# Designing a minibinder against a Calothrix carrier domain-containing protein

The target is a carrier domain-containing protein from the cyanobacterium Calothrix, possibly shown here as just one domain. Its site spans helices and adjoining loops, mixing acidic, basic and hydrophobic side chains. Nothing here was measured: all structures and effects on binding are computed predictions.

Target: MNNLKTMNTIKTIFSDLGIPNNLLHKDNFLRKDLQLDSTETVEVALALKRQLGINMKLETSYDITLGQLCELVETSMLENIKNSS

Starting binder, 92 residues: SEAFEMSEEEREELREAFEEKFAEGEQEYAELRRQNTEVVEEALRRARDPEDRRGLEEARERLRRLEPEGPDGAVEMFPLVRFAKRVLRRLR

Every mutation is in the binder, and target residues are labelled as such. Each mutant is made from, and compared with, the baseline: the best design so far.

## L14Y

What happens when tyrosine replaces this helix 1 leucine?

Result: The predicted effect is neutral, and the baseline stays. L14 rests against target L46, while Y14 also reaches target V42 and E43. Broader contact alone does not ensure improvement.

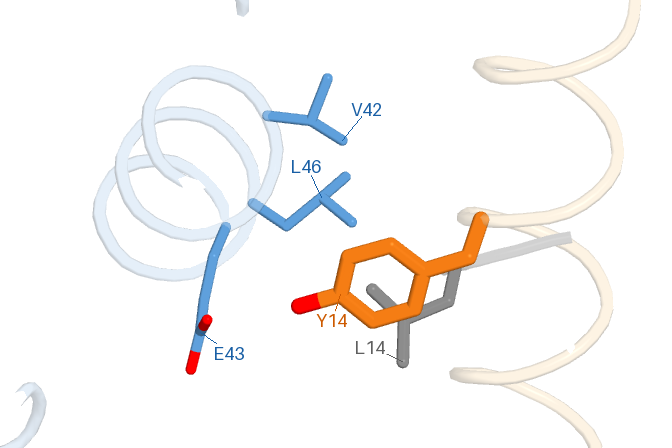
L14Y beside target V42, E43 and L46, with the old side chain gray, the new one orange and target residues blue. Only one of the repeated predictions is pictured each time, with dashes for its possible hydrogen bonds; the text goes by what most predictions agree on, which may be fewer bonds.

## K85R

Does it matter which positive side chain occupies this helix 4 position?

Result: K85R strongly outperforms in silico and becomes the baseline. Lysine forms a salt bridge with target D37 and lies against target E40. Arginine bridges both and hydrogen-bonds to the backbone of target Q35. Its broad guanidinium group, able to serve several acceptors at once, probably suits this acidic patch.

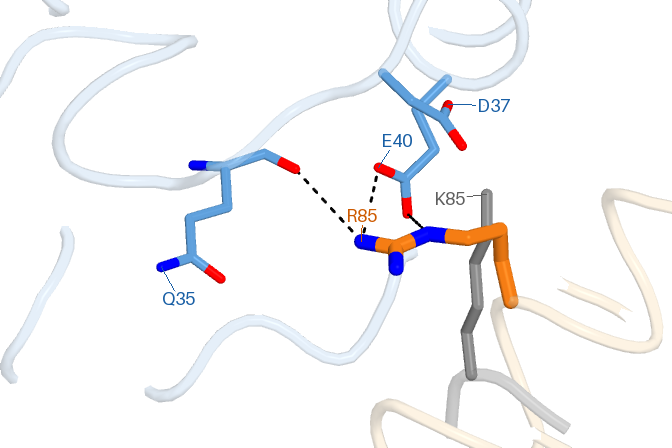
K85R with target Q35, D37 and E40.

## R89K

How does the opposite exchange fare one helical turn along?

Result: The calculation heavily disfavors R89K, so arginine stays. R89 lies against target G18 and I19, hydrogen-bonds to the target backbone at L34 and Q35, and pairs with target E40. Lysine keeps only the G18 contact and pairs with target D16 instead. Charge alone apparently cannot replace arginine's network.

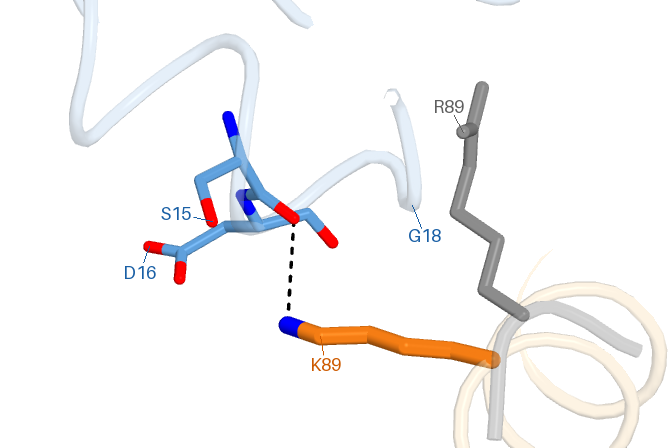
R89K near target S15, D16 and G18, with the old binder superimposed on the new pose.

## F78W

What does a larger aromatic ring do here in helix 4?

Result: F78W comes out far behind in the prediction and is dropped. Both rings contact target T39, V42 and E43, so their partners do not explain the drop. Elsewhere, binder K21 loses target S38 and binder V81 loses target T39, suggesting that the extra bulk may disturb the fit.

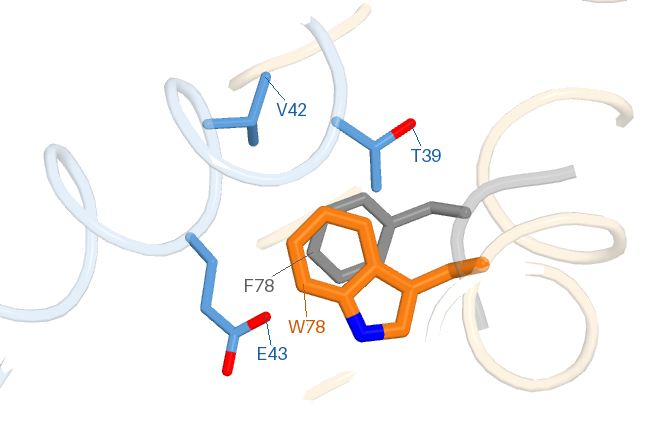
F78W with target T39, V42 and E43.

## R85Y

How does tyrosine compare with arginine at position 85?

Result: The predicted effect is strongly negative, and R85 remains. The mutant cannot be placed reliably on the target, leaving its contacts unknown. Uncharged tyrosine cannot reproduce the salt bridges to target D37 and E40, a plausible cause.

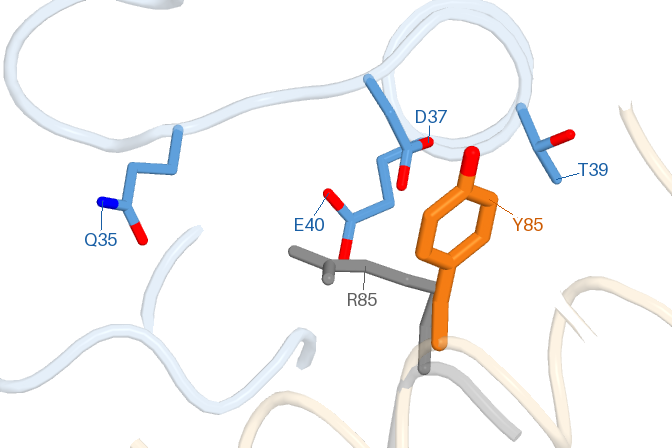
R85Y with target Q35, D37, T39 and E40.

## K21Q

What follows from exchanging a helix 1 charge for a neutral amide?

Result: K21Q is favored by the calculation and becomes the baseline. K21 rests on target S38. Q21 instead nestles against target V42, A45 and K57 and hydrogen-bonds to the target backbone at M56 and L58. An amide both donates and accepts hydrogen bonds, which likely suits this loop's backbone. Binder E16 also gains a salt bridge to target K49, and binder N36 a hydrogen bond to target T39.

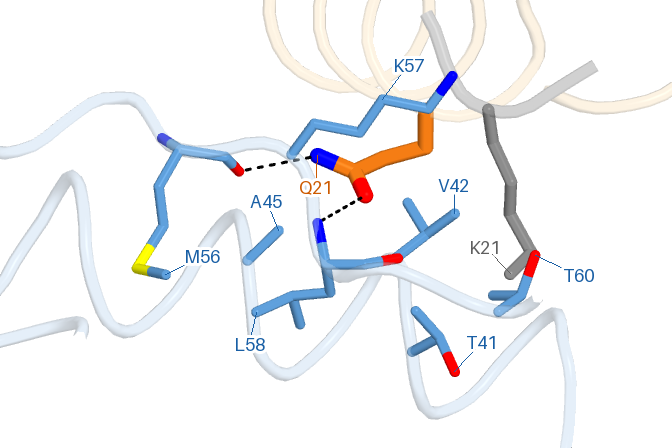
K21Q with target V42, A45, M56, K57 and L58.

## E19V

What if a helix 1 glutamate becomes valine?

Result: The prediction is essentially unchanged, as is the baseline. Neither side chain holds a lasting contact with the target. Binder Q21 trades some partners, without evident net effect.

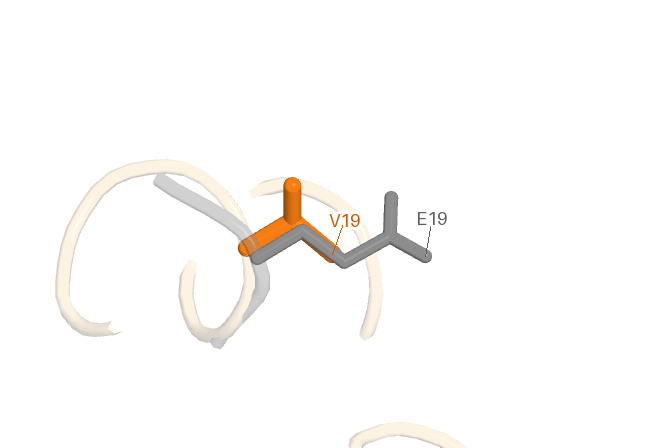
E19V, with no target residue near enough to draw.

## F22I/R82I

How do isoleucines in helices 1 and 4 fare together?

Result: The pair underperforms in silico and is discarded. Position 22 loses its packing on target V42. I82 contacts target T39, E40 and E43 but cannot retain arginine's salt bridge to that last residue. Either loss could be responsible.

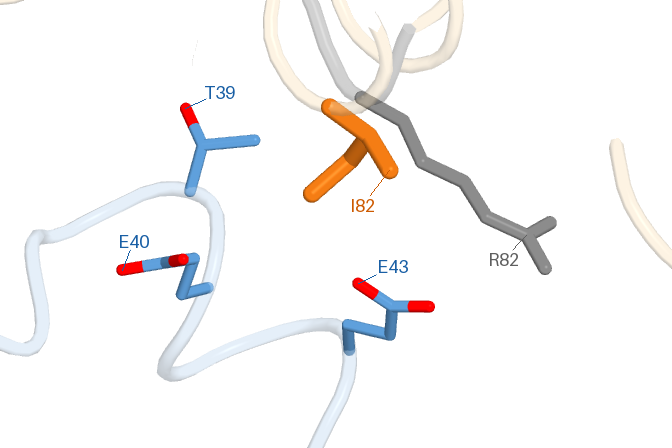
R82I with target T39, E40 and E43.

## L32D/R86N

What do aspartate in helix 2 and asparagine in helix 4 do?

Result: This mutant falls far behind in the prediction, leaving the baseline in place. D32 hydrogen-bonds to target S38 and T39, which leucine only grazes. N86, however, gives up arginine's salt bridge to target E43, packing on target L17 and hydrogen bond to the target D16 backbone. Those losses may outweigh the gains, though neither mutation is tested alone.

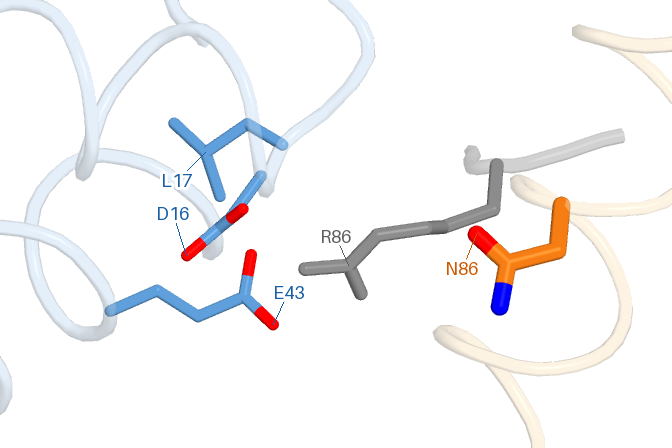
R86N with target D16, L17 and E43.

## E20L/Q35E

What happens when helix 1 loses a glutamate and helix 2 gains one?

Result: The predicted effect is positive, and both mutations enter the baseline. L20 settles against target N55 and K57, which E20 merely brushes. E35 turns a faint contact with target S38 into hydrogen bonds to its side chain and backbone, despite potential repulsion from target D37. Either change, or both, may supply the gain.

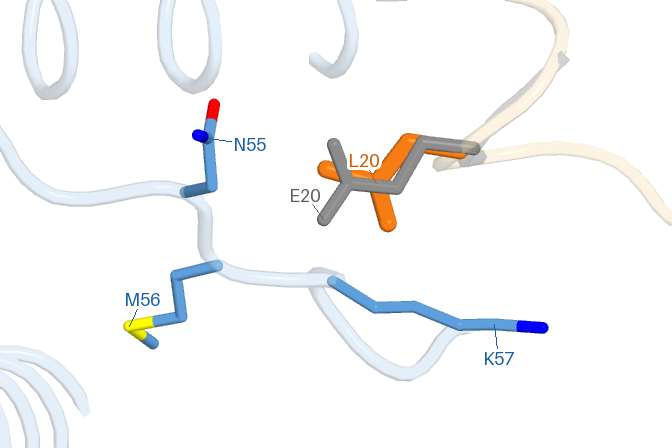
E20L with target N55, M56 and K57.

## L14F/L20F

How do phenylalanines compare with these helix 1 leucines?

Result: The calculation disfavors the pair, and the leucines stay. F14 reaches target V42, and F20 adds target M56 to leucine's partners. Meanwhile, binder E16 loses its salt bridge to target K49, and binder Q21 its hydrogen bond to the target M56 backbone. The rings may shift the helix at the expense of polar contacts.

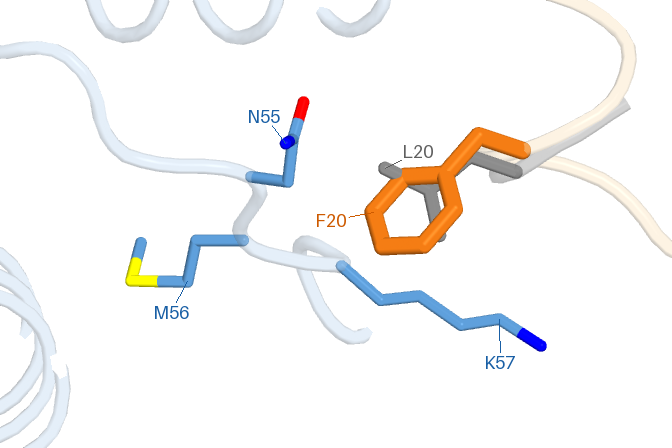
L20F with target N55, M56 and K57.

## F78A

What happens when position 78 is trimmed to a methyl group?

Result: F78A underperforms in silico and is not kept. Alanine hardly reaches target T39 and E43, against which phenylalanine sits, and binder R85 loses its hydrogen bond to the target Q35 backbone. Since tryptophan also falls behind, this spot seems to prefer phenylalanine's intermediate size.

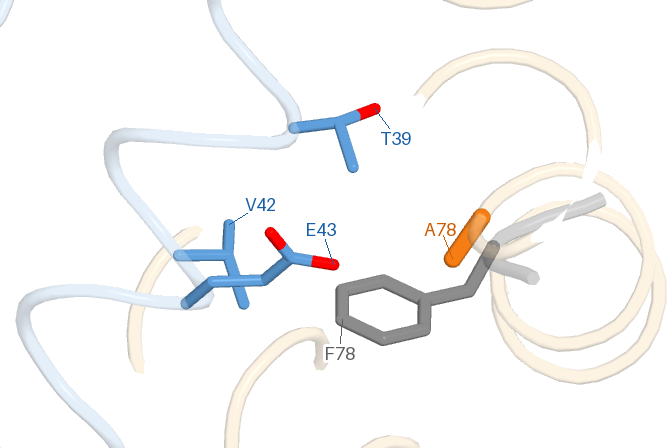
F78A with target T39, V42 and E43.

## L20I/Q21S/F22V/L32F

How do three neighboring helix 1 mutations combine with a ring in helix 2?

Result: The predicted effect is sharply negative, so the baseline holds. I20 keeps leucine's partners, V22 remains marginal, and F32 gains packing on target S38 and T39. The shorter S21 loses glutamine's hydrogen bonds to the target backbone at M56 and L58, while binder R85 loses its bonds to target Q35 and E40. Serine is a reasonable suspect, but its effect is not isolated.

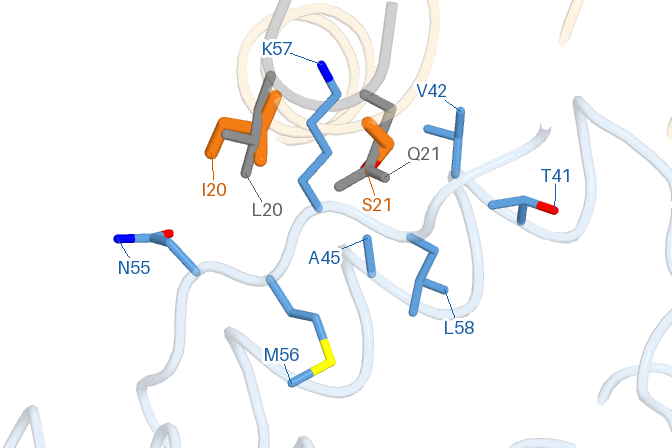
Q21S and L20I with target V42, N55, M56, K57 and L58.

## M77F

What if this helix 4 methionine becomes aromatic?

Result: M77F comes out behind in the prediction and is set aside. Neither residue engages the target consistently, so direct contacts offer no explanation. Binder E35 loses its hydrogen bond to the target S38 backbone, hinting at an indirect effect.

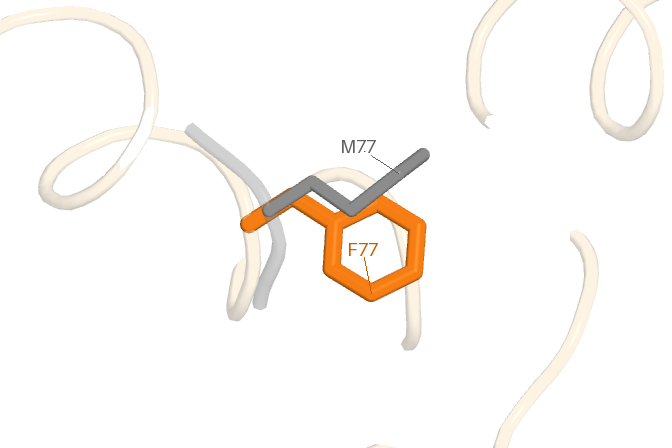
M77F, with no target residue near enough to draw.

## G25D/L32I/V39S/V81N

What comes of mutating a loop, helix 2 and helix 4 together?

Result: This mutant outperforms in silico, and all four mutations join the baseline. N81 retains valine's contact with target T39 and adds a hydrogen bond to target D37. I32 sits more firmly on target S38, and binder F22 now packs against target S38 and V42. Loop residue D25 makes no stable contact, and S39, like valine, only skims target D37. The new hydrogen bond and packing may help, but credit belongs to the set.

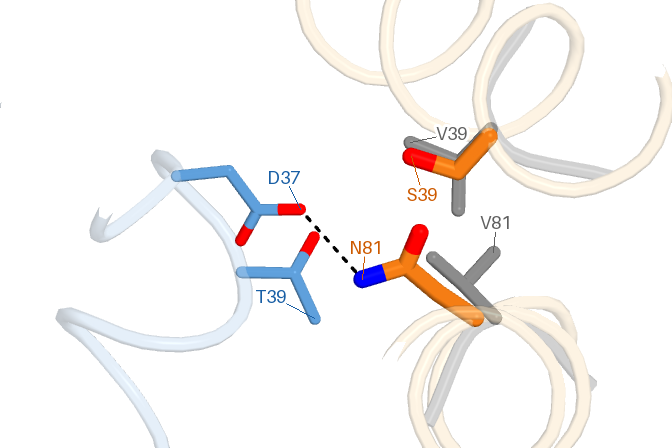
V81N and V39S with target D37 and T39.

## I32A/R85D/R86N/R89W

What happens when I32 shrinks and three helix 4 arginines are replaced?

Result: The combination is disfavored by the calculation and is not adopted. A32 loosens the contact with target S38. D85 puts negative charge beside target D37 and E40, and N86 scarcely reaches target L17. W89 spreads over target G18, I19, P20 and L23 but lacks arginine's polar bonds. Repulsion and lost salt bridges probably outweigh that packing, although individual effects cannot be separated.

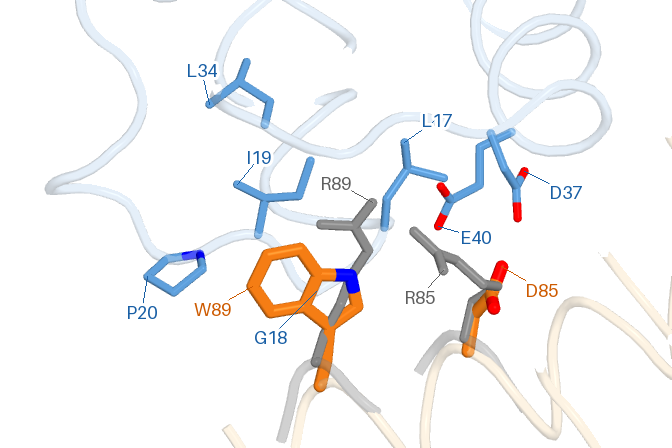
R89W and R85D with target G18, I19, P20, D37 and E40.

## The overall best design

The best design carries E20L/K21Q/G25D/L32I/Q35E/V39S/V81N/K85R. It comes out far ahead of the start in the prediction, with a confidently modelled interface.

Final binder: SEAFEMSEEEREELREAFELQFAEDEQEYAEIRRENTESVEEALRRARDPEDRRGLEEARERLRRLEPEGPDGAVEMFPLNRFARRVLRRLR

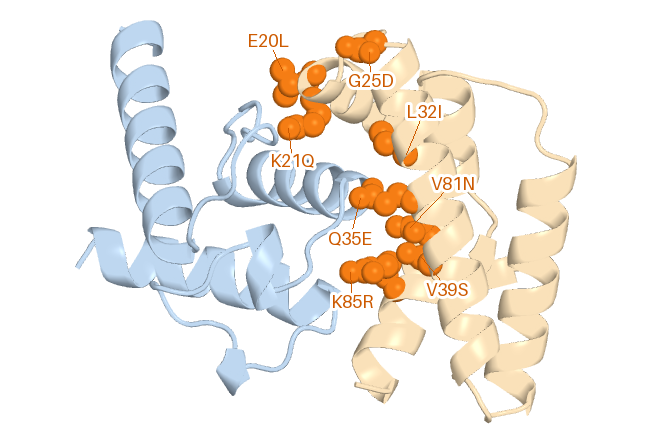
The final complex, with the target pale blue, the binder pale orange and side chains that differ from the start as orange spheres.

## What this target wants from a binder

The predictions favor arginines along binder helix 4, facing the target's acidic patch. R85 pairs with target D37 and E40, and R89 with target E40, while both hydrogen-bond to the target backbone. Lysine does much worse at either position. R86, paired with target E43, also appears useful, though it is only mutated in combinations.

Single mutations further support phenylalanine at binder position 78, against target T39 and E43, and glutamine at binder position 21, bonded to the target L58 backbone. With less certainty, the predictions favor aliphatic side chains at binder positions 20 and 32, against target N55 to K57 and S38 respectively, and hydrogen-bonding ones at binder positions 35 and 81, for target S38 and D37.

The calculations argue against removing positive charge opposite the acidic patch, enlarging or shrinking binder F78, and adding aromatic bulk merely to touch more of the target.